Nanobody variants against MraZ

The nanobody covers a surface of the transcriptional regulator MraZ, from Nevskiaceae, where helices lie beside strands and nonpolar side chains mingle with charged ones. All structures and binding effects here are computed estimates that only experiments could confirm.

Target sequence: MFAGSHQVSIDDKGRLAIPARFRQSLSESCGGRLVLTTGPDPCVEIYPQPEFERIVRDIEAMEDRLIAERLKKVVIGFAVETTMDAQGRVLLQPMLRKRARTDPSSEAVLMGQHTRFDLWSQALWDERFGEGSDLFGSLEDAFRTLKR

Starting nanobody: QVQLQESGGGLVQAGGSLRLSCAASGRTFSGGSMGWYRQAPGKEREFVATIFSFGAAIYADSVKGRFTISRDNAKNTVYLQMNSLKPEDTAVYYCAAPGEDLGAGGDLRAEYVGYWGQGTQVTVSS

The two are predicted to dock like this:
Amino acid sequence: MFAGSHQVSIDDKGRLAIPARFRQSLSESCGGRLVLTTGPDPCVEIYPQPEFERIVRDIEAMEDRLIAERLKKVVIGFAVETTMDAQGRVLLQPMLRKRARTDPSSEAVLMGQHTRFDLWSQALWDERFGEGSDLFGSLEDAFRTLKR
Amino acid sequence: QVQLQESGGGLVQAGGSLRLSCAASGRTFSGGSMGWYRQAPGKEREFVATIFSFGAAIYADSVKGRFTISRDNAKNTVYLQMNSLKPEDTAVYYCAAPGEDLGAGGDLRAEYVGYWGQGTQVTVSS
Repeated sequence: MFAGSHQVSIDDKGRLAIPARFRQSLSESCGGRLVLTTGPDPCVEIYPQPEFERIVRDIEAMEDRLIAERLKKVVIGFAVETTMDAQGRVLLQPMLRKRARTDPSSEAVLMGQHTRFDLWSQALWDERFGEGSDLFGSLEDAFRTLKR
Repeated sequence: QVQLQESGGGLVQAGGSLRLSCAASGRTFSGGSMGWYRQAPGKEREFVATIFSFGAAIYADSVKGRFTISRDNAKNTVYLQMNSLKPEDTAVYYCAAPGEDLGAGGDLRAEYVGYWGQGTQVTVSS
């Protein structure tokens, strides 16, 4: 289970260092084997390989074949197989960097999303989740449903 | 560079089976799915199947349940087992691999395919 937001940097070669607290878990669960892709948000989605394999099976099993074909064009169409290197780094391929604006030598936020990570450029993260964002006000009714 | 060589095409009766092979020459597949496309006369090249390096496979709906893609990473070879063949499966079948600068998923979008084989003809007679 991956949780929290982590300030990270993308180096001059376009590599992201996975935070150290997650490296052991990823090594033990998937040998550091990852699949990078994207989704409806302009971010890089980072999956452990076994979780991505489940996503592929779910798409192939969908009854609505029109929706399944649209999901394939994005989720599979942007997918990049990779493995963390010895320093826990992964290369962001140019197509994904362009989609998410995660340029070399830039700052980013890595967000745990339970079974995956979402990597946001700092600028897009600030726009979506930063101070002054409409997001938090827009969720007031949803939070009233949650018993806290 | 990567060169892709298809084999196994031929003439077969409807309901029959064929197994296509695609051998990659050059280095080990890195970051890469491999896939199959086909092109019937007068039609655009269409996606058939792709397989990730870890074995997960995606199929076009038209072949799902009849075709099985597999790979042998030690031999740099991908296979397409085609069962229950129909006349509409008649086409030139092309092996595909993503370019070095493109993601593995480029197999689903022909414009992202980096390497094509020469093609092998499959003809299914009624």

Numbering is sequential along each chain and follows no antibody scheme. All changes are in the binder, and each variant is compared with the reference, the best design so far.

What does I58Y+Y59S do in CDR2? I58 rests against target V56, E60, K72 and I76, while Y59 makes a backbone hydrogen bond to target K72.

Result: The variant is superior by the score and becomes the reference. The pose shifts, placing Y58 on target I76 and G77 and leaving S59 without a steady partner. Binder L102 reaches target L91, and binder Y112 moves from target M95 to P94, so the benefit may come from the overall repositioning.

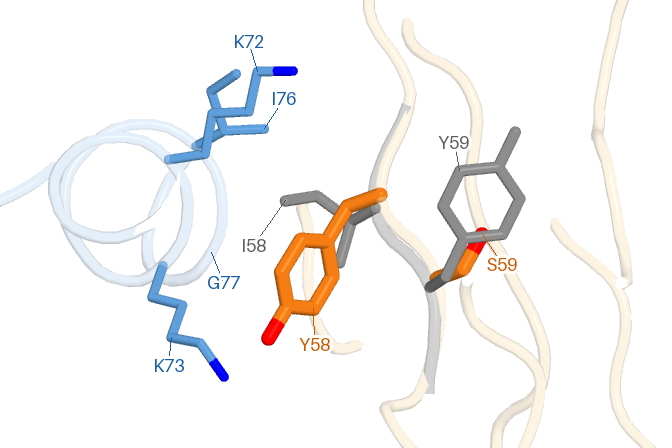
I58Y+Y59S near target K72, I76 and G77, with the old binder overlaid on the new pose, old side chains gray, new ones orange and target residues blue. Dashes in these pictures mark polar contacts in a single prediction; the text counts only contacts that most of the models share.

How does S33D+L102I fare? S33 in CDR1 hydrogen bonds to target E81, and L102 in CDR3 touches target L91.

Result: It is far inferior by the score, with no reliable placement. Aspartate may repel the acidic E81, though isoleucine's different branching could also matter.

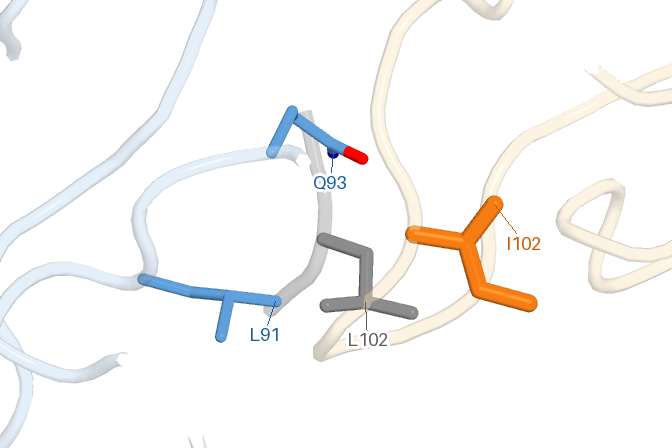
L102I near target L91 and Q93, overlaid on the reference pose.

What follows from F54H+G106E? F54 in CDR2 nestles among target V35, Q49, F52, E53 and E81, while G106 in CDR3 grazes target I76 and G77.

Result: By the score, this pair is far inferior, and its position is uncertain. A smaller, more polar ring may fill the patch poorly, and glutamate may crowd CDR3.

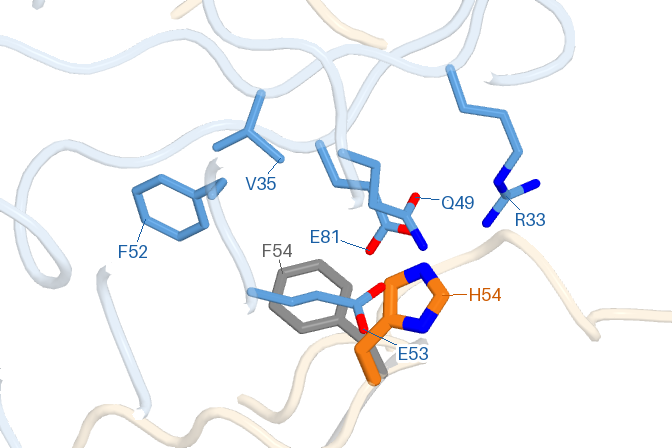
F54H near target V35, Q49, F52 and E53, overlaid on the reference pose.

What about F52M+Y112H? Binder F52 in CDR2 touches target A79, and Y112 in CDR3 lies on target Q93 and P94.

Result: The score is about level, and the reference stays. M52 reaches target V35, F52, A79 and E81, while H112 has no lasting contact and binder L102 leaves target L91. Gains and losses may cancel.

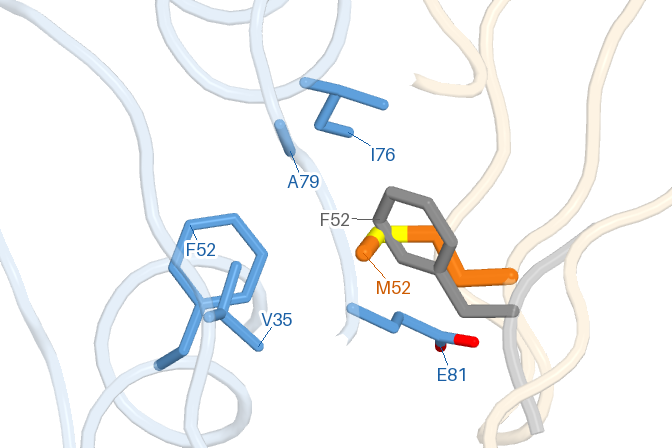
F52M among target V35, F52, A79 and E81.

How does Y58E+G103I compare? Y58 covers target I76 and G77, and G103 in CDR3 makes a backbone hydrogen bond to target Q93.

Result: The variant is far inferior by the score and finds no dependable pose. A charge probably suits that nonpolar helix surface poorly, and isoleucine could distort CDR3.

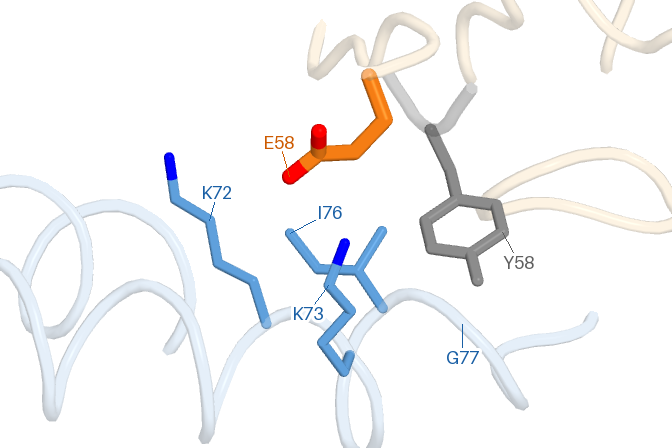
Y58E beside target K72, K73, I76 and G77.

What happens with F52Y+F54N? Binder F52 touches target A79, and F54 fills the patch around target V35 and F52.

Result: Far inferior by the score, the variant cannot be placed with confidence. Both changes add polar groups, which may be costly to bury here.

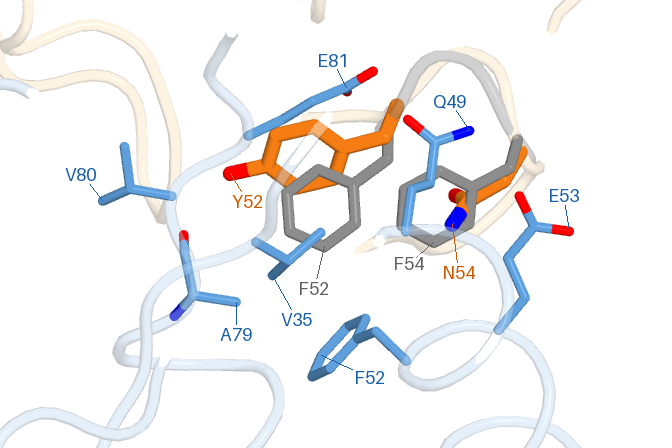
F52Y+F54N near target V35, F52, A79 and E81, overlaid on the reference pose.

What does G32R+S53R bring? G32 in CDR1 brushes target E81, which S53 in CDR2 holds through backbone and side-chain hydrogen bonds.

Result: It is far inferior by the score, with no clear docking. Although arginine complements E81 in charge, it is probably too bulky for one or both sites.

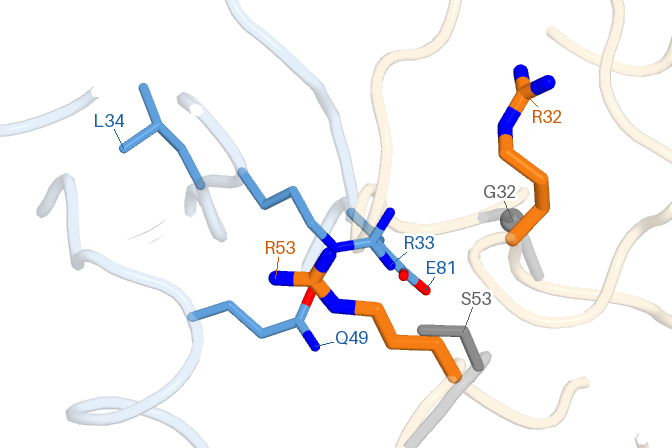
G32R+S53R near target R33, Q49 and E81, overlaid on the reference pose.

How does CDR3 respond to A104V+G105L? Both old residues lightly touch target E81, and G105 also skims target A79.

Result: The pair is far inferior by the score, and no trustworthy complex emerges. Larger side chains may hold the loop away from the target strand.

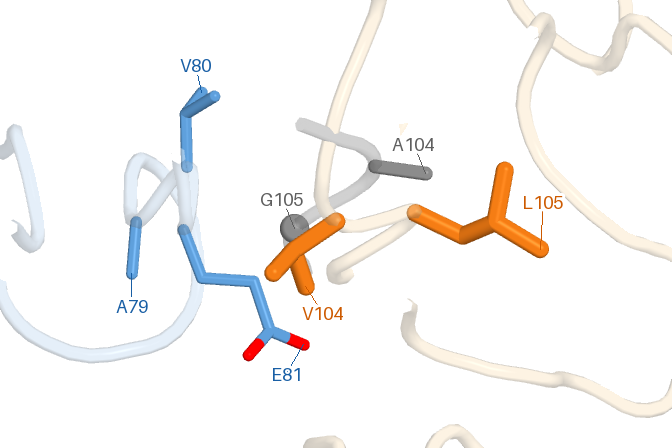
A104V+G105L beside target A79, V80 and E81.

Where does S53Y+Y112I land? S53 hydrogen bonds to target E81, and Y112 leans on target Q93 and P94.

Result: By the score it is far inferior, with its pose unresolved. Tyrosine likely carries its hydroxyl too far out to replace serine's, though Y112I may contribute.

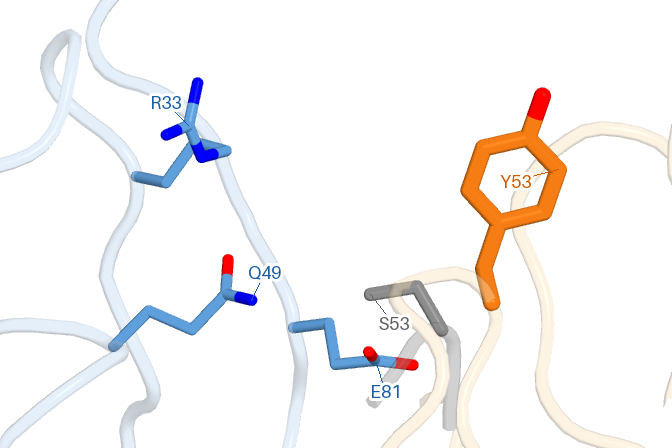
S53Y near target R33, Q49 and E81.

What comes of F54K+D107M? F54 occupies the patch around target V35 and F52, and D107 in CDR3 touches target M95.

Result: This variant is inferior by the score. In a shifted pose, K54 contacts only target E53, adding a backbone hydrogen bond, and M107 has no steady partner. Binder D61 also loses its salt bridge to target K73. The missing aromatic packing plausibly explains part of the decline.

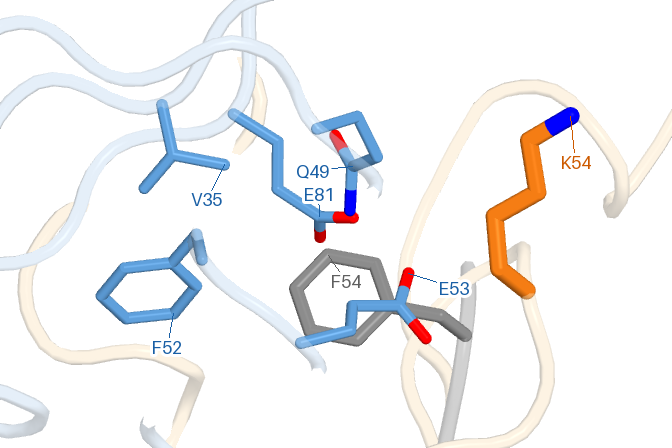
F54K with target V35, F52, E53 and E81.

How does G31R+A104G perform? G31 in CDR1 has no consistent target contact, and A104 only grazes target E81.

Result: Superior by the score, it becomes the reference. G104 forms a backbone-to-backbone hydrogen bond with target E81, which R31 merely brushes. Binder F52, Y58 and Y112 gain contacts with target I76, K73 and M95, respectively. Removing a methyl group may let CDR3 settle closer, though arginine's charge could also help.

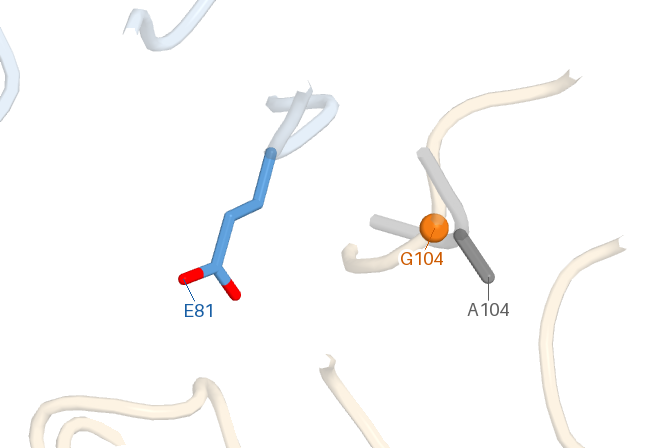
A104G beside target E81.

What is the effect of S59Y+D101E? S59 lacks a steady target partner, and D101 in CDR3 just reaches target L91.

Result: The variant is superior by the score, and both changes carry forward. Y59 still has no regular contact, E101 skims target T82 and L91, and binder L102 gains target P94. These small differences do not clearly explain the improvement.

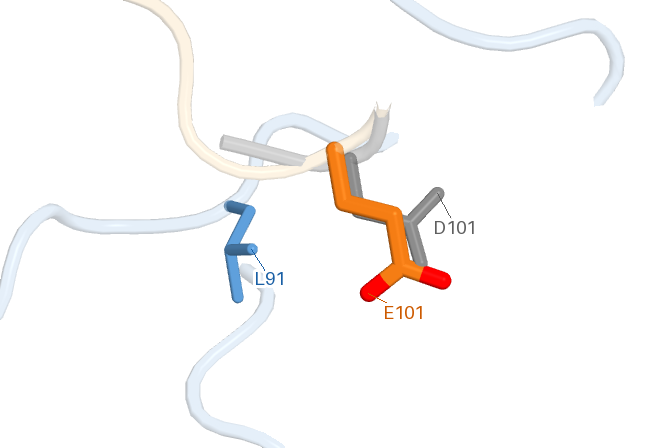
D101E near target L91.

What does G32N+Y112W do? G32 lightly touches target E81, and Y112 sits on target P94 and M95.

Result: It is inferior by the score. N32 remains marginal, W112 makes no stable contact, and binder L102 leaves target P94. Binder E111 and D107 pick up target P94 and M95, but tryptophan may be too large for tyrosine's place.

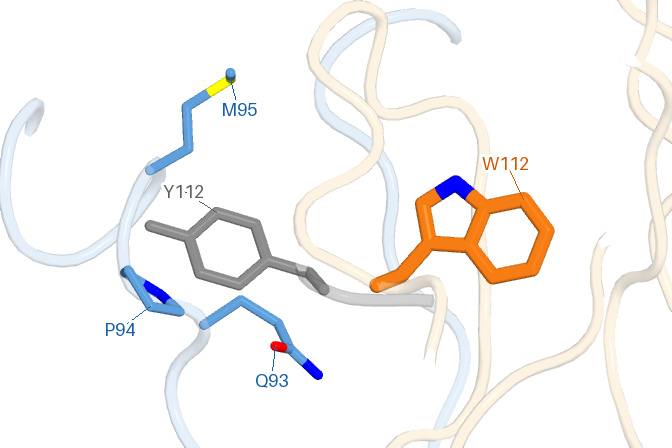
Y112W near target Q93, P94 and M95.

How does E101V+G106M turn out? E101 skims target T82 and L91, while G106 hydrogen bonds with target A79, backbone to backbone.

Result: By the score, it is far inferior. V101 loses contact, M106 only brushes target A79, and the backbone bond between binder D107 and target G77 disappears. A side chain at 106 may pry the loop away.

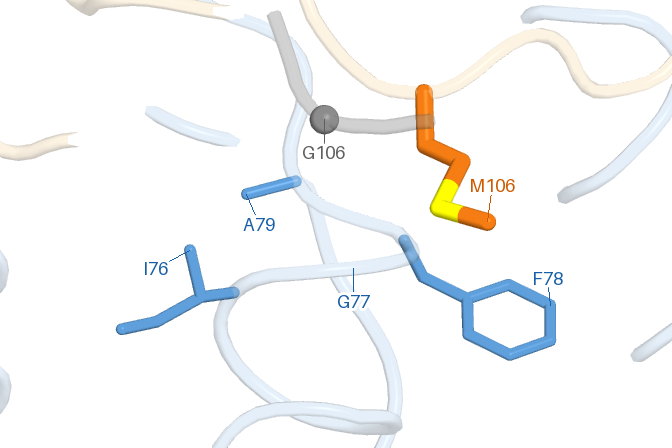
G106M beside target I76, G77, F78 and A79.

What about R31G+S53A? R31 grazes target E81, and S53 hydrogen bonds to it.

Result: The variant is far inferior by the score and lacks a credible pose. Earlier designs docked with G31, so the missing serine hydroxyl is the likelier cause.

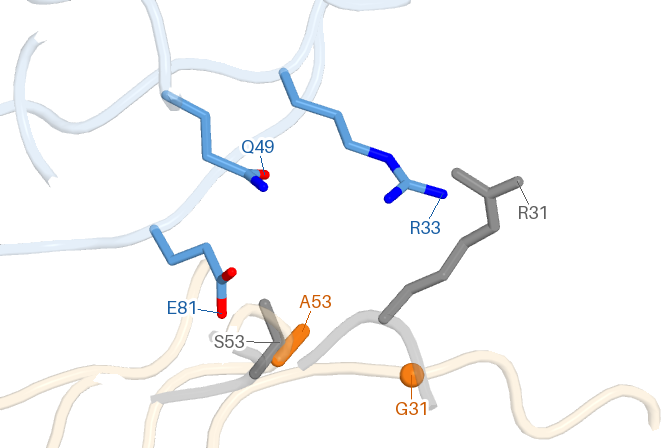
R31G+S53A near target R33, Q49 and E81.

How does S33E+S53Q compare? S33 now only brushes target E81, the hydrogen-bond partner of S53.

Result: It is far inferior by the score, with no settled arrangement. Glutamate may repel E81, and glutamine may be too long to reproduce serine's bonding.

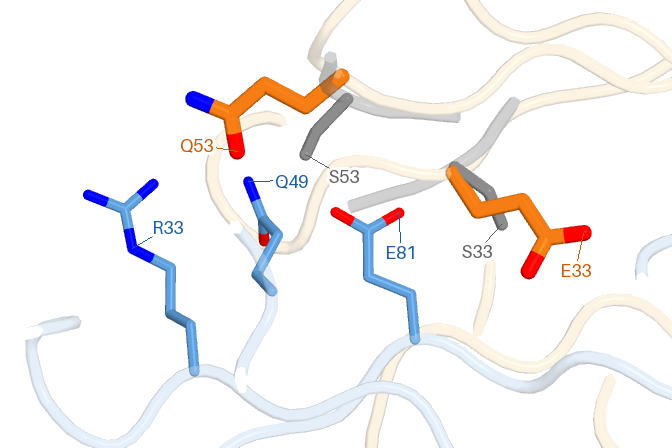
S33E+S53Q near target R33, Q49 and E81, overlaid on the reference pose.

What follows from R31H+S53K? Both old residues meet target E81, R31 glancingly and S53 through hydrogen bonds.

Result: This pair is far inferior by the score, and its placement is doubtful. A positive charge apparently cannot replace serine's compact fit, although the two changes are not separated.

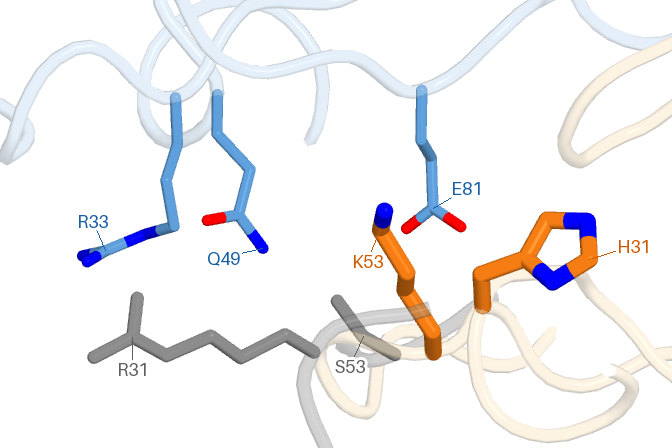
R31H+S53K near target R33, Q49 and E81.

The best design overall carries G31R+I58Y+D101E+A104G, with position 59 back to its starting tyrosine. It is far superior to the start by the score, and its interface is predicted with confidence.

Final nanobody: QVQLQESGGGLVQAGGSLRLSCAASGRTFSRGSMGWYRQAPGKEREFVATIFSFGAAYYADSVKGRFTISRDNAKNTVYLQMNSLKPEDTAVYYCAAPGEELGGGGDLRAEYVGYWGQGTQVTVSS

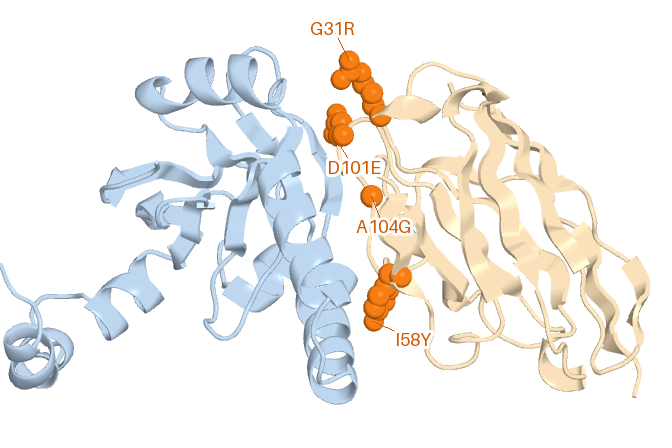
The whole final complex, with the target pale blue, the binder pale orange and side chains that differ from the start as orange spheres.

What does MraZ want from a binder? Since the changes come in pairs, single-position preferences are inferences. In CDR2, the predictions favor a small hydroxyl side chain at 53 to bond with target E81, phenylalanine at 54 against target V35 and F52, and tyrosine at 58 along the target helix from K72 to G77. Binder position 52 suits a nonpolar residue, with methionine apparently tolerated.

In CDR3, they favor glycines at 104 and 106, which together with D107 pair with the target backbone at E81, A79 and G77. Binder L102 and Y112 cover the target region from L91 to M95, while framework D61 and K64 form salt bridges with target K73 and E69. The predictions argue against replacing S53, putting polar residues at 54 or acids at 33 and 58, using tryptophan at 112, and adding bulk to the binder loop from 103 to 106.